# Side-chain substitutions in a minibinder against an oxidoreductase

The target is an oxidoreductase, possibly a single domain of it.

Target sequence: MSQPNSAHTPQLVTRDGDIIPDGWTLLADDDTTGADGPFILGFERALRELDSRNGHYGVRVLPADDIRLLEPFLEKITLIEVAFPGYRDGRGYSTARILREDLGFTGIVRAVGDVLRDQLFYMLRCGFDEFLVKDKDPSQAITSAAKRFQTVYQGAADTNRPAWALRHTQA

Starting binder: SEEEMERRFWEFEDRMFDLALDNDFLNEQYFSIMGELLELFESGGLSDEEMEERMRAIEREFRELIRQQ

Backbone model:
């Protein structure tokens, strides 16, 4: 019951408010190959296996994981899912900020787990693009937060915007 | 003006987020305090003077909490 809407297929929402399908399959540690990808690997499995794997993968990271260890493999990664196992566990924000600011990751950064509407603005500021948000109206929750985020950057006329912040300001 | 206070608030929020990130303080206390402040800002529940005083108090509190950890 900790998974949002598991009986009602969870929906992902983009920073633009679009509800999109989750096209990724998370592989458990004991899963062999099987279904077609794209696959999400756990953090430790990614560290062990990405060097020898061809193609592109997702990686799910937990709060205690040292995201910098993925730096050698970032060219093989198109999605990083950052887990928030509890509303009050804030380590995932640092993970996203490191990915964007220090490691230059340009793929998708997705927030999953205990993600509530009150966090979305801060997640946007850290560079998250996609959200599995626990809310009755996921599109409105993210649209409201994204509007606030755009107002901050447009109102300041800031020429020092990070590349990830400019990604969705164009038509 | 309302636009000026909005700019000052988001500049403050950005400074506090960076301060917390740099000091491993993005935790329950940070989000509780800043969540309440954001709610007050959005509701218009505080005058500009009250909002500025609250922001100064929060910055002092964060720096003390960081020092204690």
């Amino acid at each position: 019951m900790s998974q949002p809407n598991s009986a009602h297929t969870p929906q992902l929402v983009t920073r633009d408010g679009d509800i999109i399908p989750d096209g990724w399959t998370l592989l458990a540690d004991d899963d062999t190959t099987g279904a077609d990808g794209p696959f999400i690997l756990g953090f430790e499995r990614a560290l062990r296996e990405l060097d020898s794997r061809n193609g592109h993968y997702g990686v799910r990271v937990l709060p205690a994981d040292d995201i910098r260890l993925l730096e050698p493999f970032l060219e093989k990664i198109t999605l990083i899912e950052v887990a928030f196992p509890g509303y009050r566990d804030g380590r995932g924000y640092s993970t996203a900020r490191i990915l964007r600011e220090d490691l230059g990751f340009t793929g998708i950064v997705r927030a999953v787990g205990d993600v509530l509407r009150d966090q979305l603005f801060y997640m946007l500021r850290c560079g998250f693009d996609e959200f599995l948000v626990k809310d009755k109206d996921p599109s409105q929750a993210i649209t409201s937060a994204a509007k606030r985020f755009q107002t901050v950057y447009q109102g300041a006329a800031d020429t020092n915007r990070p590349a990830w912040a400019l990604r969705h300001t164009q038509a | 003006s309302e636009e000026e206070m909005e700019r000052r608030f988001w500049e403050f929020e950005d400074r506090m987020f960076d301060l917390a990130l740099d000091n491993d303080f993005l935790n329950e206390q940070y989000f509780s305090i800043m969540g309440e402040l954001l709610e007050l800002f959005e509701s218009g529940g505080l005058s500009d003077e009250e909002m500025e005083e609250r922001m100064r108090a929060i910055e002092r509190e964060f720096r003390e909490l960081i020092r204690q950890q």

All structures and binding effects described here are computed predictions, not experimental measurements.

## Y30H

Y30, in the binder's second helix, only grazes the target's Y122. With histidine here, predicted affinity is essentially unchanged, so the starting design stays. H30 rests against Y122, but the binder shifts and its L21 loses contact with the target's S94. The gain and loss may cancel.

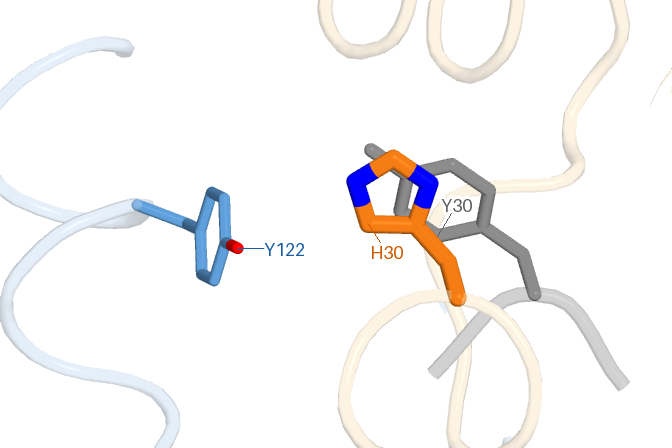
Y30H beside target Y122, with the old side chain gray, the new one orange and target residues blue. Only one of the repeated predictions is pictured each time, with dashes for its possible hydrogen bonds; the text goes by what most predictions agree on, which may be fewer bonds.

## E28Q

Binder E28, also in helix 2, forms a salt bridge with the target's R88. The glutamine mutant underperforms in silico and is dropped. The calculation cannot place it reliably, so its contacts are unknown. Glutamine keeps roughly glutamate's shape without the charge, which suggests that attraction to R88 matters.

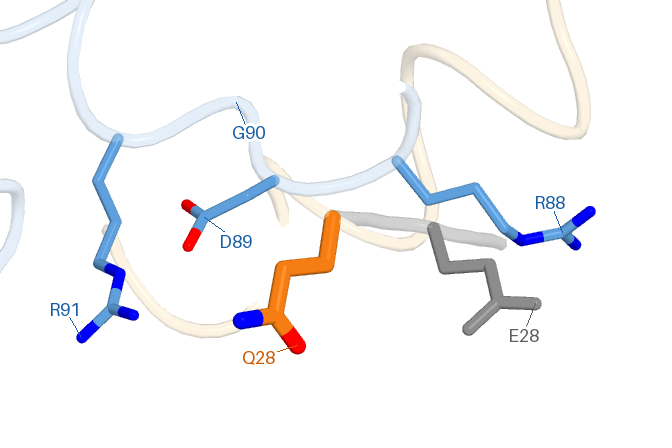
E28Q with target R88, D89, G90 and R91.

## L26I

L26, in the loop between the binder's first two helices, lies against the target's Y93. The calculation has no real preference between leucine and isoleucine, and leucine stays. I26 keeps Y93 and adds packing and a backbone-to-backbone hydrogen bond with the target's G90. Either hydrophobic shape seems adequate.

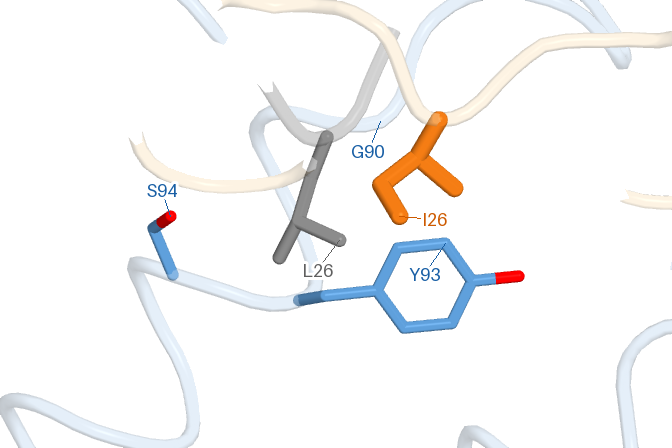
L26I with target G90, Y93 and S94.

## L26F and L38I

Binder L26 touches the target's Y93, while L38 in helix 2 leans on the target's R148. This mutant performs about as well in silico as the starting design, and neither substitution is kept. Both residues retain their partners, with F26 also reaching the target's Y122 and I38 its F121. Extra hydrophobic contact evidently does not guarantee a predicted gain.

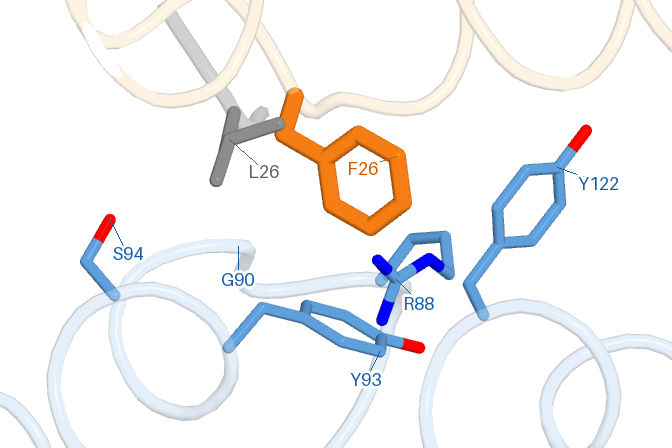
L26F with target G90, Y93 and Y122.

## W10F

W10, in the binder's first helix, sits against the target's R148 and V152. Phenylalanine makes a better predicted binder, and this mutant becomes the best design so far. F10 touches the same residues, so the contacts do not explain the improvement. Perhaps a single ring fits more comfortably than the bulkier indole.

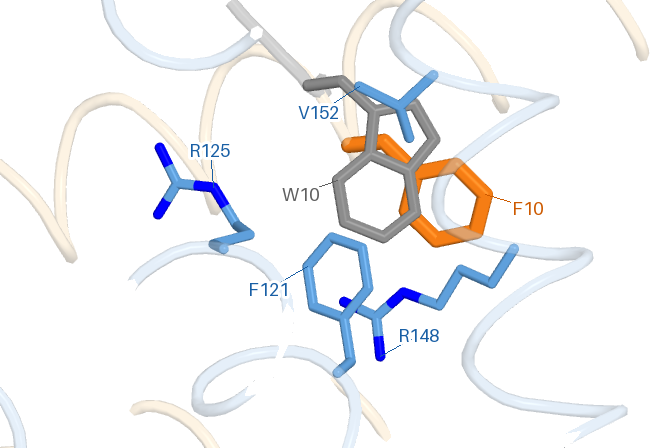
W10F with target F121, R125, R148 and V152.

## D14L and A57E

Binder D14, in helix 1, lies along the target's R125 and forms a salt bridge with it. A57, in helix 3, has no lasting contact with the target. The pair is predicted to stabilize the complex, and both substitutions join W10F in the best design so far.

L14 gives up the salt bridge but nestles against the target's F121, R125 and F149. Nearby, binder R7, E11 and E13 gain contact with target T151, V152 and F121, respectively. Leucine plausibly suits the aromatic rings and the hydrocarbon stretch of the arginine. E57 stays off the interface, but an indirect contribution cannot be excluded.

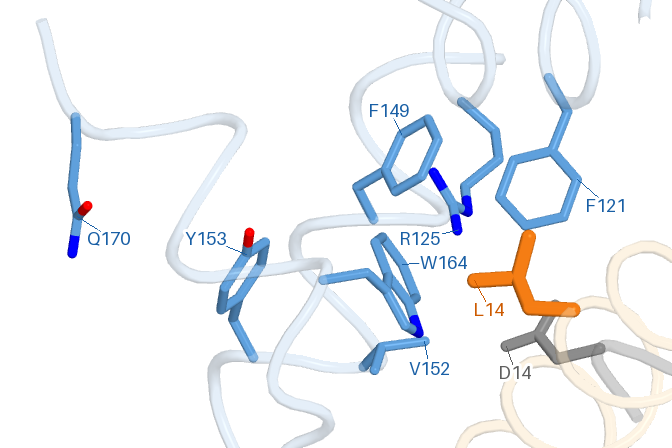
D14L with target F121, R125, F149 and V152.

## R8N and E28R

Binder R8, in helix 1, makes no consistent target contact, whereas E28 lies against the target's R88 in a salt bridge. Predicted affinity is far lower for this mutant, and it is discarded.

N8 remains off the interface, and R28 lands near the target's positively charged R91. The binder moves, gaining some contacts through F10 and L21 but losing those just acquired by R7, E11 and E13. Replacing attraction with repulsion is a likely cause, consistent with E28Q. Asparagine, a poor helix former, could add to the cost.

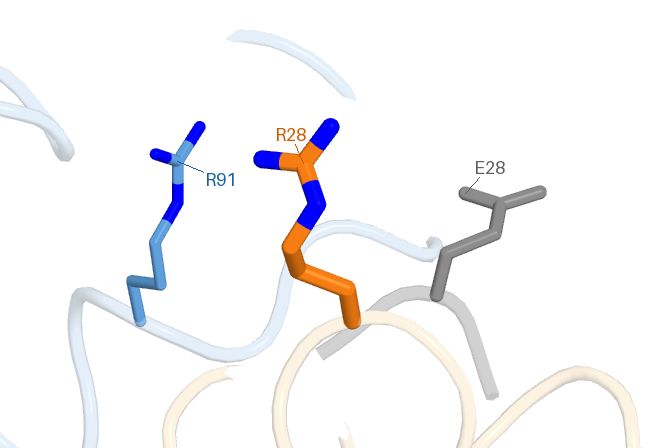
E28R near target R91, with the old binder superimposed on the new pose.

## R7K and N27Q

Binder R7 rests on the target's T151, and N27 in the loop just brushes the target's R88. The calculation strongly disfavors the combination, so neither substitution is carried forward.

K7 only skims the target's T151 and V152. Q27 touches the target's G90 and hydrogen-bonds to its S94, while neighboring binder L26 loses its hold on G90 and Y93, including a backbone hydrogen bond present in the best design so far. A disturbed loop, weaker packing at position 7, or both could be responsible.

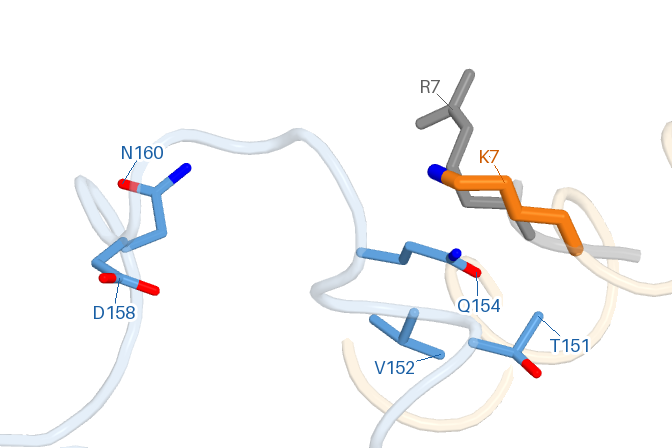
R7K with target T151, V152 and Q154.

## E11R and L14D

In binder helix 1, E11 touches the target's V152, and L14 contacts its F121, R125 and F149. Predicted affinity hardly moves with these substitutions, so E11 and L14 stay.

R11 keeps V152 and hydrogen-bonds to its backbone. D14 touches F121, hydrogen-bonds to the target's Y122 and Y153, and forms salt bridges with its R125 and R148. This polar network may offset packing lost here and at binder R7, E13 and F17. Leucine is therefore not the only workable residue at 14, at least alongside R11.

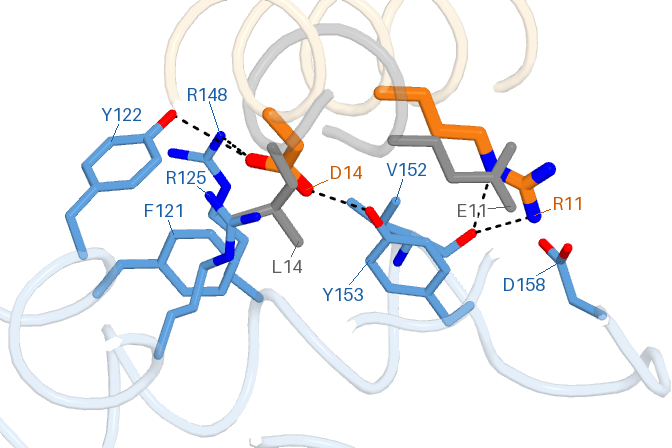
L14D and E11R with target F121, Y122, R125, R148, V152 and Y153.

## L21E and L26K

Binder L21, in helix 1, covers the target's Y93, S94 and R97. L26 lies against the target's G90 and Y93, with a backbone hydrogen bond to G90. The doubly charged mutant is a much poorer predicted binder and is set aside.

E21 forms a salt bridge with R97 and K26 hydrogen-bonds to S94, but neither touches Y93. Binder E13 also lets go of the target's Y122. The new polar bonds probably cannot replace hydrophobic cover over Y93, which both isoleucine and phenylalanine at 26 preserve.

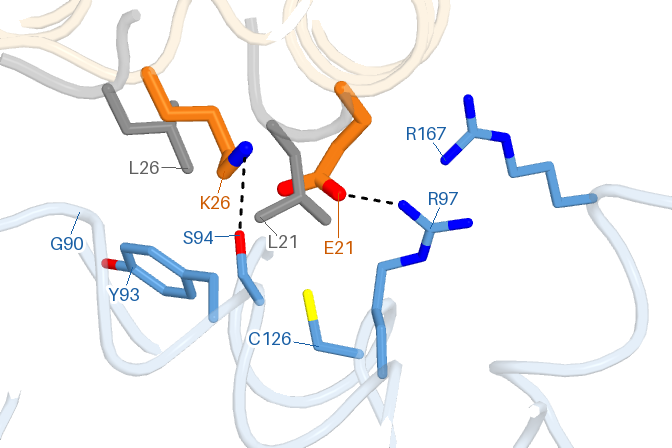
L21E and L26K with target G90, Y93, S94 and R97.

## L14D and L21Y

Binder L14 sits against the target's F121, R125 and F149, and L21 against its Y93, S94 and R97. This mutant underperforms badly in silico and is not kept. No trustworthy binding arrangement emerges, so new contacts cannot be assigned. Since D14 is tolerated alongside R11, suspicion falls on the bulky tyrosine, although the absence of R11 may also matter.

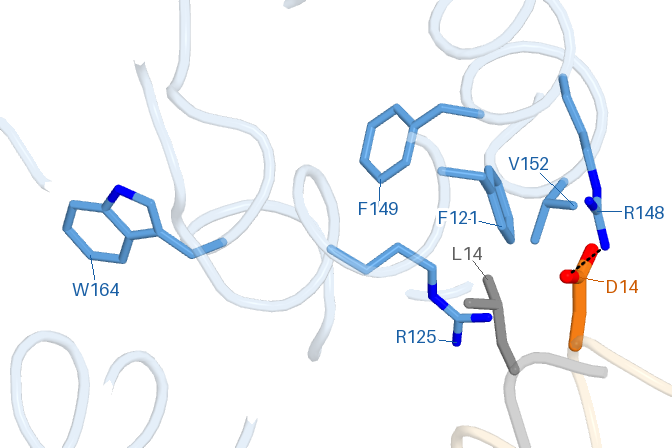
L14D with target F121, R125, R148 and F149.

## L14D and F17M

The same substitution at 14 is now paired with one at binder F17, whose ring lies among the target's Y93, Y122, R125 and C126. The calculation disfavors this mutant by a wide margin, and it too is dropped. Its placement on the target is uncertain. Flexible methionine may be a poor stand-in for a flat ring between tyrosines, but its effect cannot be separated from that of L14D.

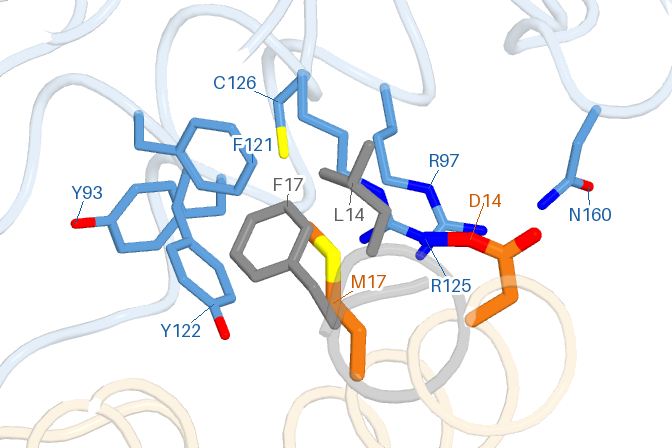
F17M and L14D with target Y93, F121, Y122, R125 and C126.

## R7N and L14W

Binder R7 contacts the target's T151, and L14 its F121, R125 and F149. Together the substitutions are predicted to destabilize the complex severely, so the best design so far stands.

N7 scarcely reaches T151. W14 keeps F121 and R125 but trades F149 for the target's V152, while binder E11 and E13 lose V152 and F121, respectively. Tryptophan may be too large for the site. However, both mutants that replace R7 fare poorly, so losing arginine's reach could also contribute.

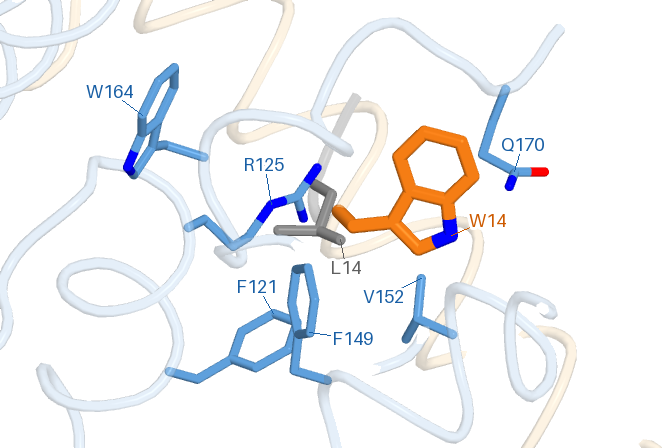
L14W with target F121, R125, F149 and V152.

## F17I

Here binder F17, with its contacts to the target's Y93, Y122, R125 and C126, is replaced on its own. Isoleucine gives a far lower predicted affinity, and phenylalanine stays.

I17 retains only Y122. Binder E13 loses its packing and hydrogen bond with that tyrosine, and L26 loses its backbone bond to the target's G90. Hydrophobicity alone appears insufficient: the ring probably bridges the site and holds neighboring contacts in place.

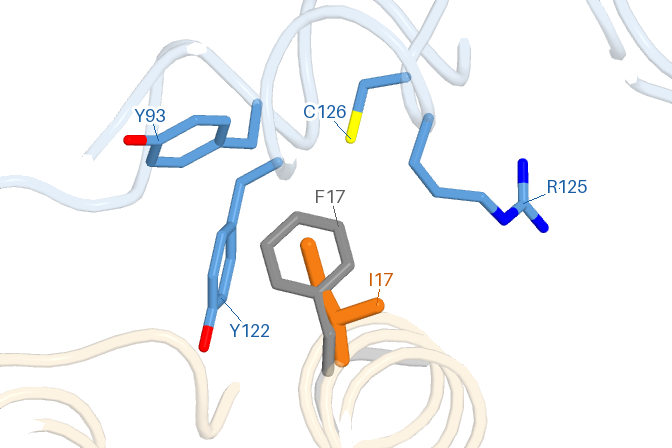
F17I with target Y93, Y122, R125 and C126.

## R8N and L21Y

Binder R8 has no stable partner on the target, while L21 lies over the target's Y93, S94 and R97. This mutant is a far poorer predicted binder and is discarded.

N8 makes no lasting contact either. Y21 keeps S94 and R97 but loses Y93, and binder L26 again loses its hydrogen bond to the target's G90. A poor fit of tyrosine would explain both L21Y mutants, but R8N also appears in another heavily disfavored pair, and neither is tested alone.

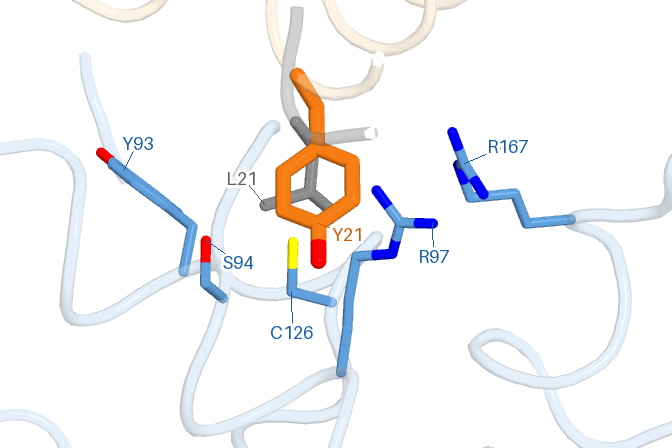
L21Y with target Y93, S94 and R97.

## F10Y and L38K

In the best design so far, binder F10 touches the target's R148 and T151, and L38 no longer makes a regular target contact. The mutant outperforms that design in silico, and both substitutions are kept.

Y10 stays against R148 but leaves T151. K38 forms a salt bridge with the target's D118, despite sitting near the positive R148. Binder R7, L21 and F31 gain contact with target Q154, R167 and G90, respectively, while F17 loses C126. Turning an idle leucine into a partner for D118 is a plausible benefit, though Y10 may share the credit.

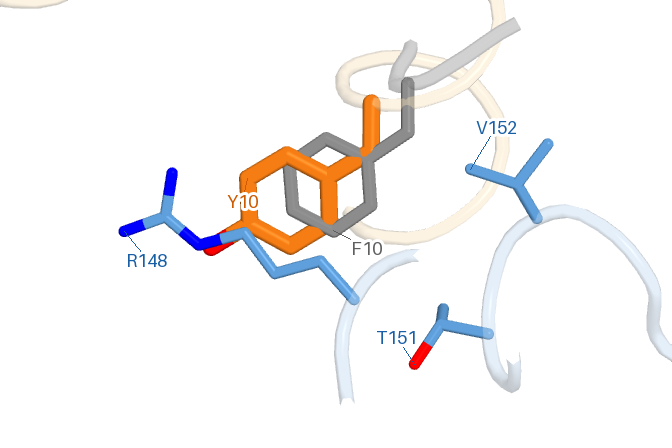
F10Y with target R148, T151 and V152.

## The resulting design

Best design overall: SEEEMERRFYEFELRMFDLALDNDFLNEQYFSIMGELKELFESGGLSDEEMEERMREIEREFRELIRQQ

Relative to the start, it carries W10Y, D14L, L38K and A57E. It is a far better predicted binder, and its interface is modelled with confidence.

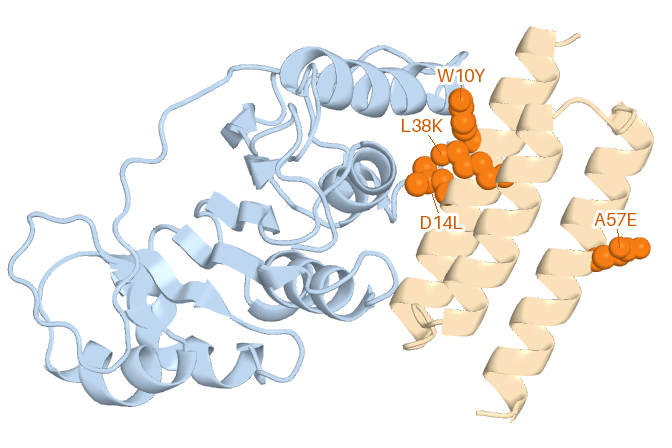
The final complex, with the target pale blue, the binder pale orange and side chains that differ from the start as orange spheres.

## What this target wants from a binder

The predictions favor a hydrophobic core built from binder F17, L21 and L26, joined by F31, over the target's Y93, with F17 and F31 also reaching Y122. Phenylalanine at 17 has the clearest support. Leucine is the best-supported choice at 21, while 26 tolerates leucine, isoleucine or phenylalanine. Against the target's F121 and R125, position 14 does well with leucine, or with aspartate when R11 accompanies it. Position 10 favors a single aromatic ring against the target's R148.

Around this core, the calculations favor complementary charges, especially binder E28 opposite target R88 and possibly K38 opposite D118. Binder D18 and D22 also pair with target arginines, although neither is varied.

The predictions argue against removing the charge at 28 or the ring at 17. With less certainty, because the evidence comes from paired substitutions, they also disfavor charges at 21 and 26, tyrosine at 21, tryptophan at 14, and the replacements tried at R7, R8 and N27.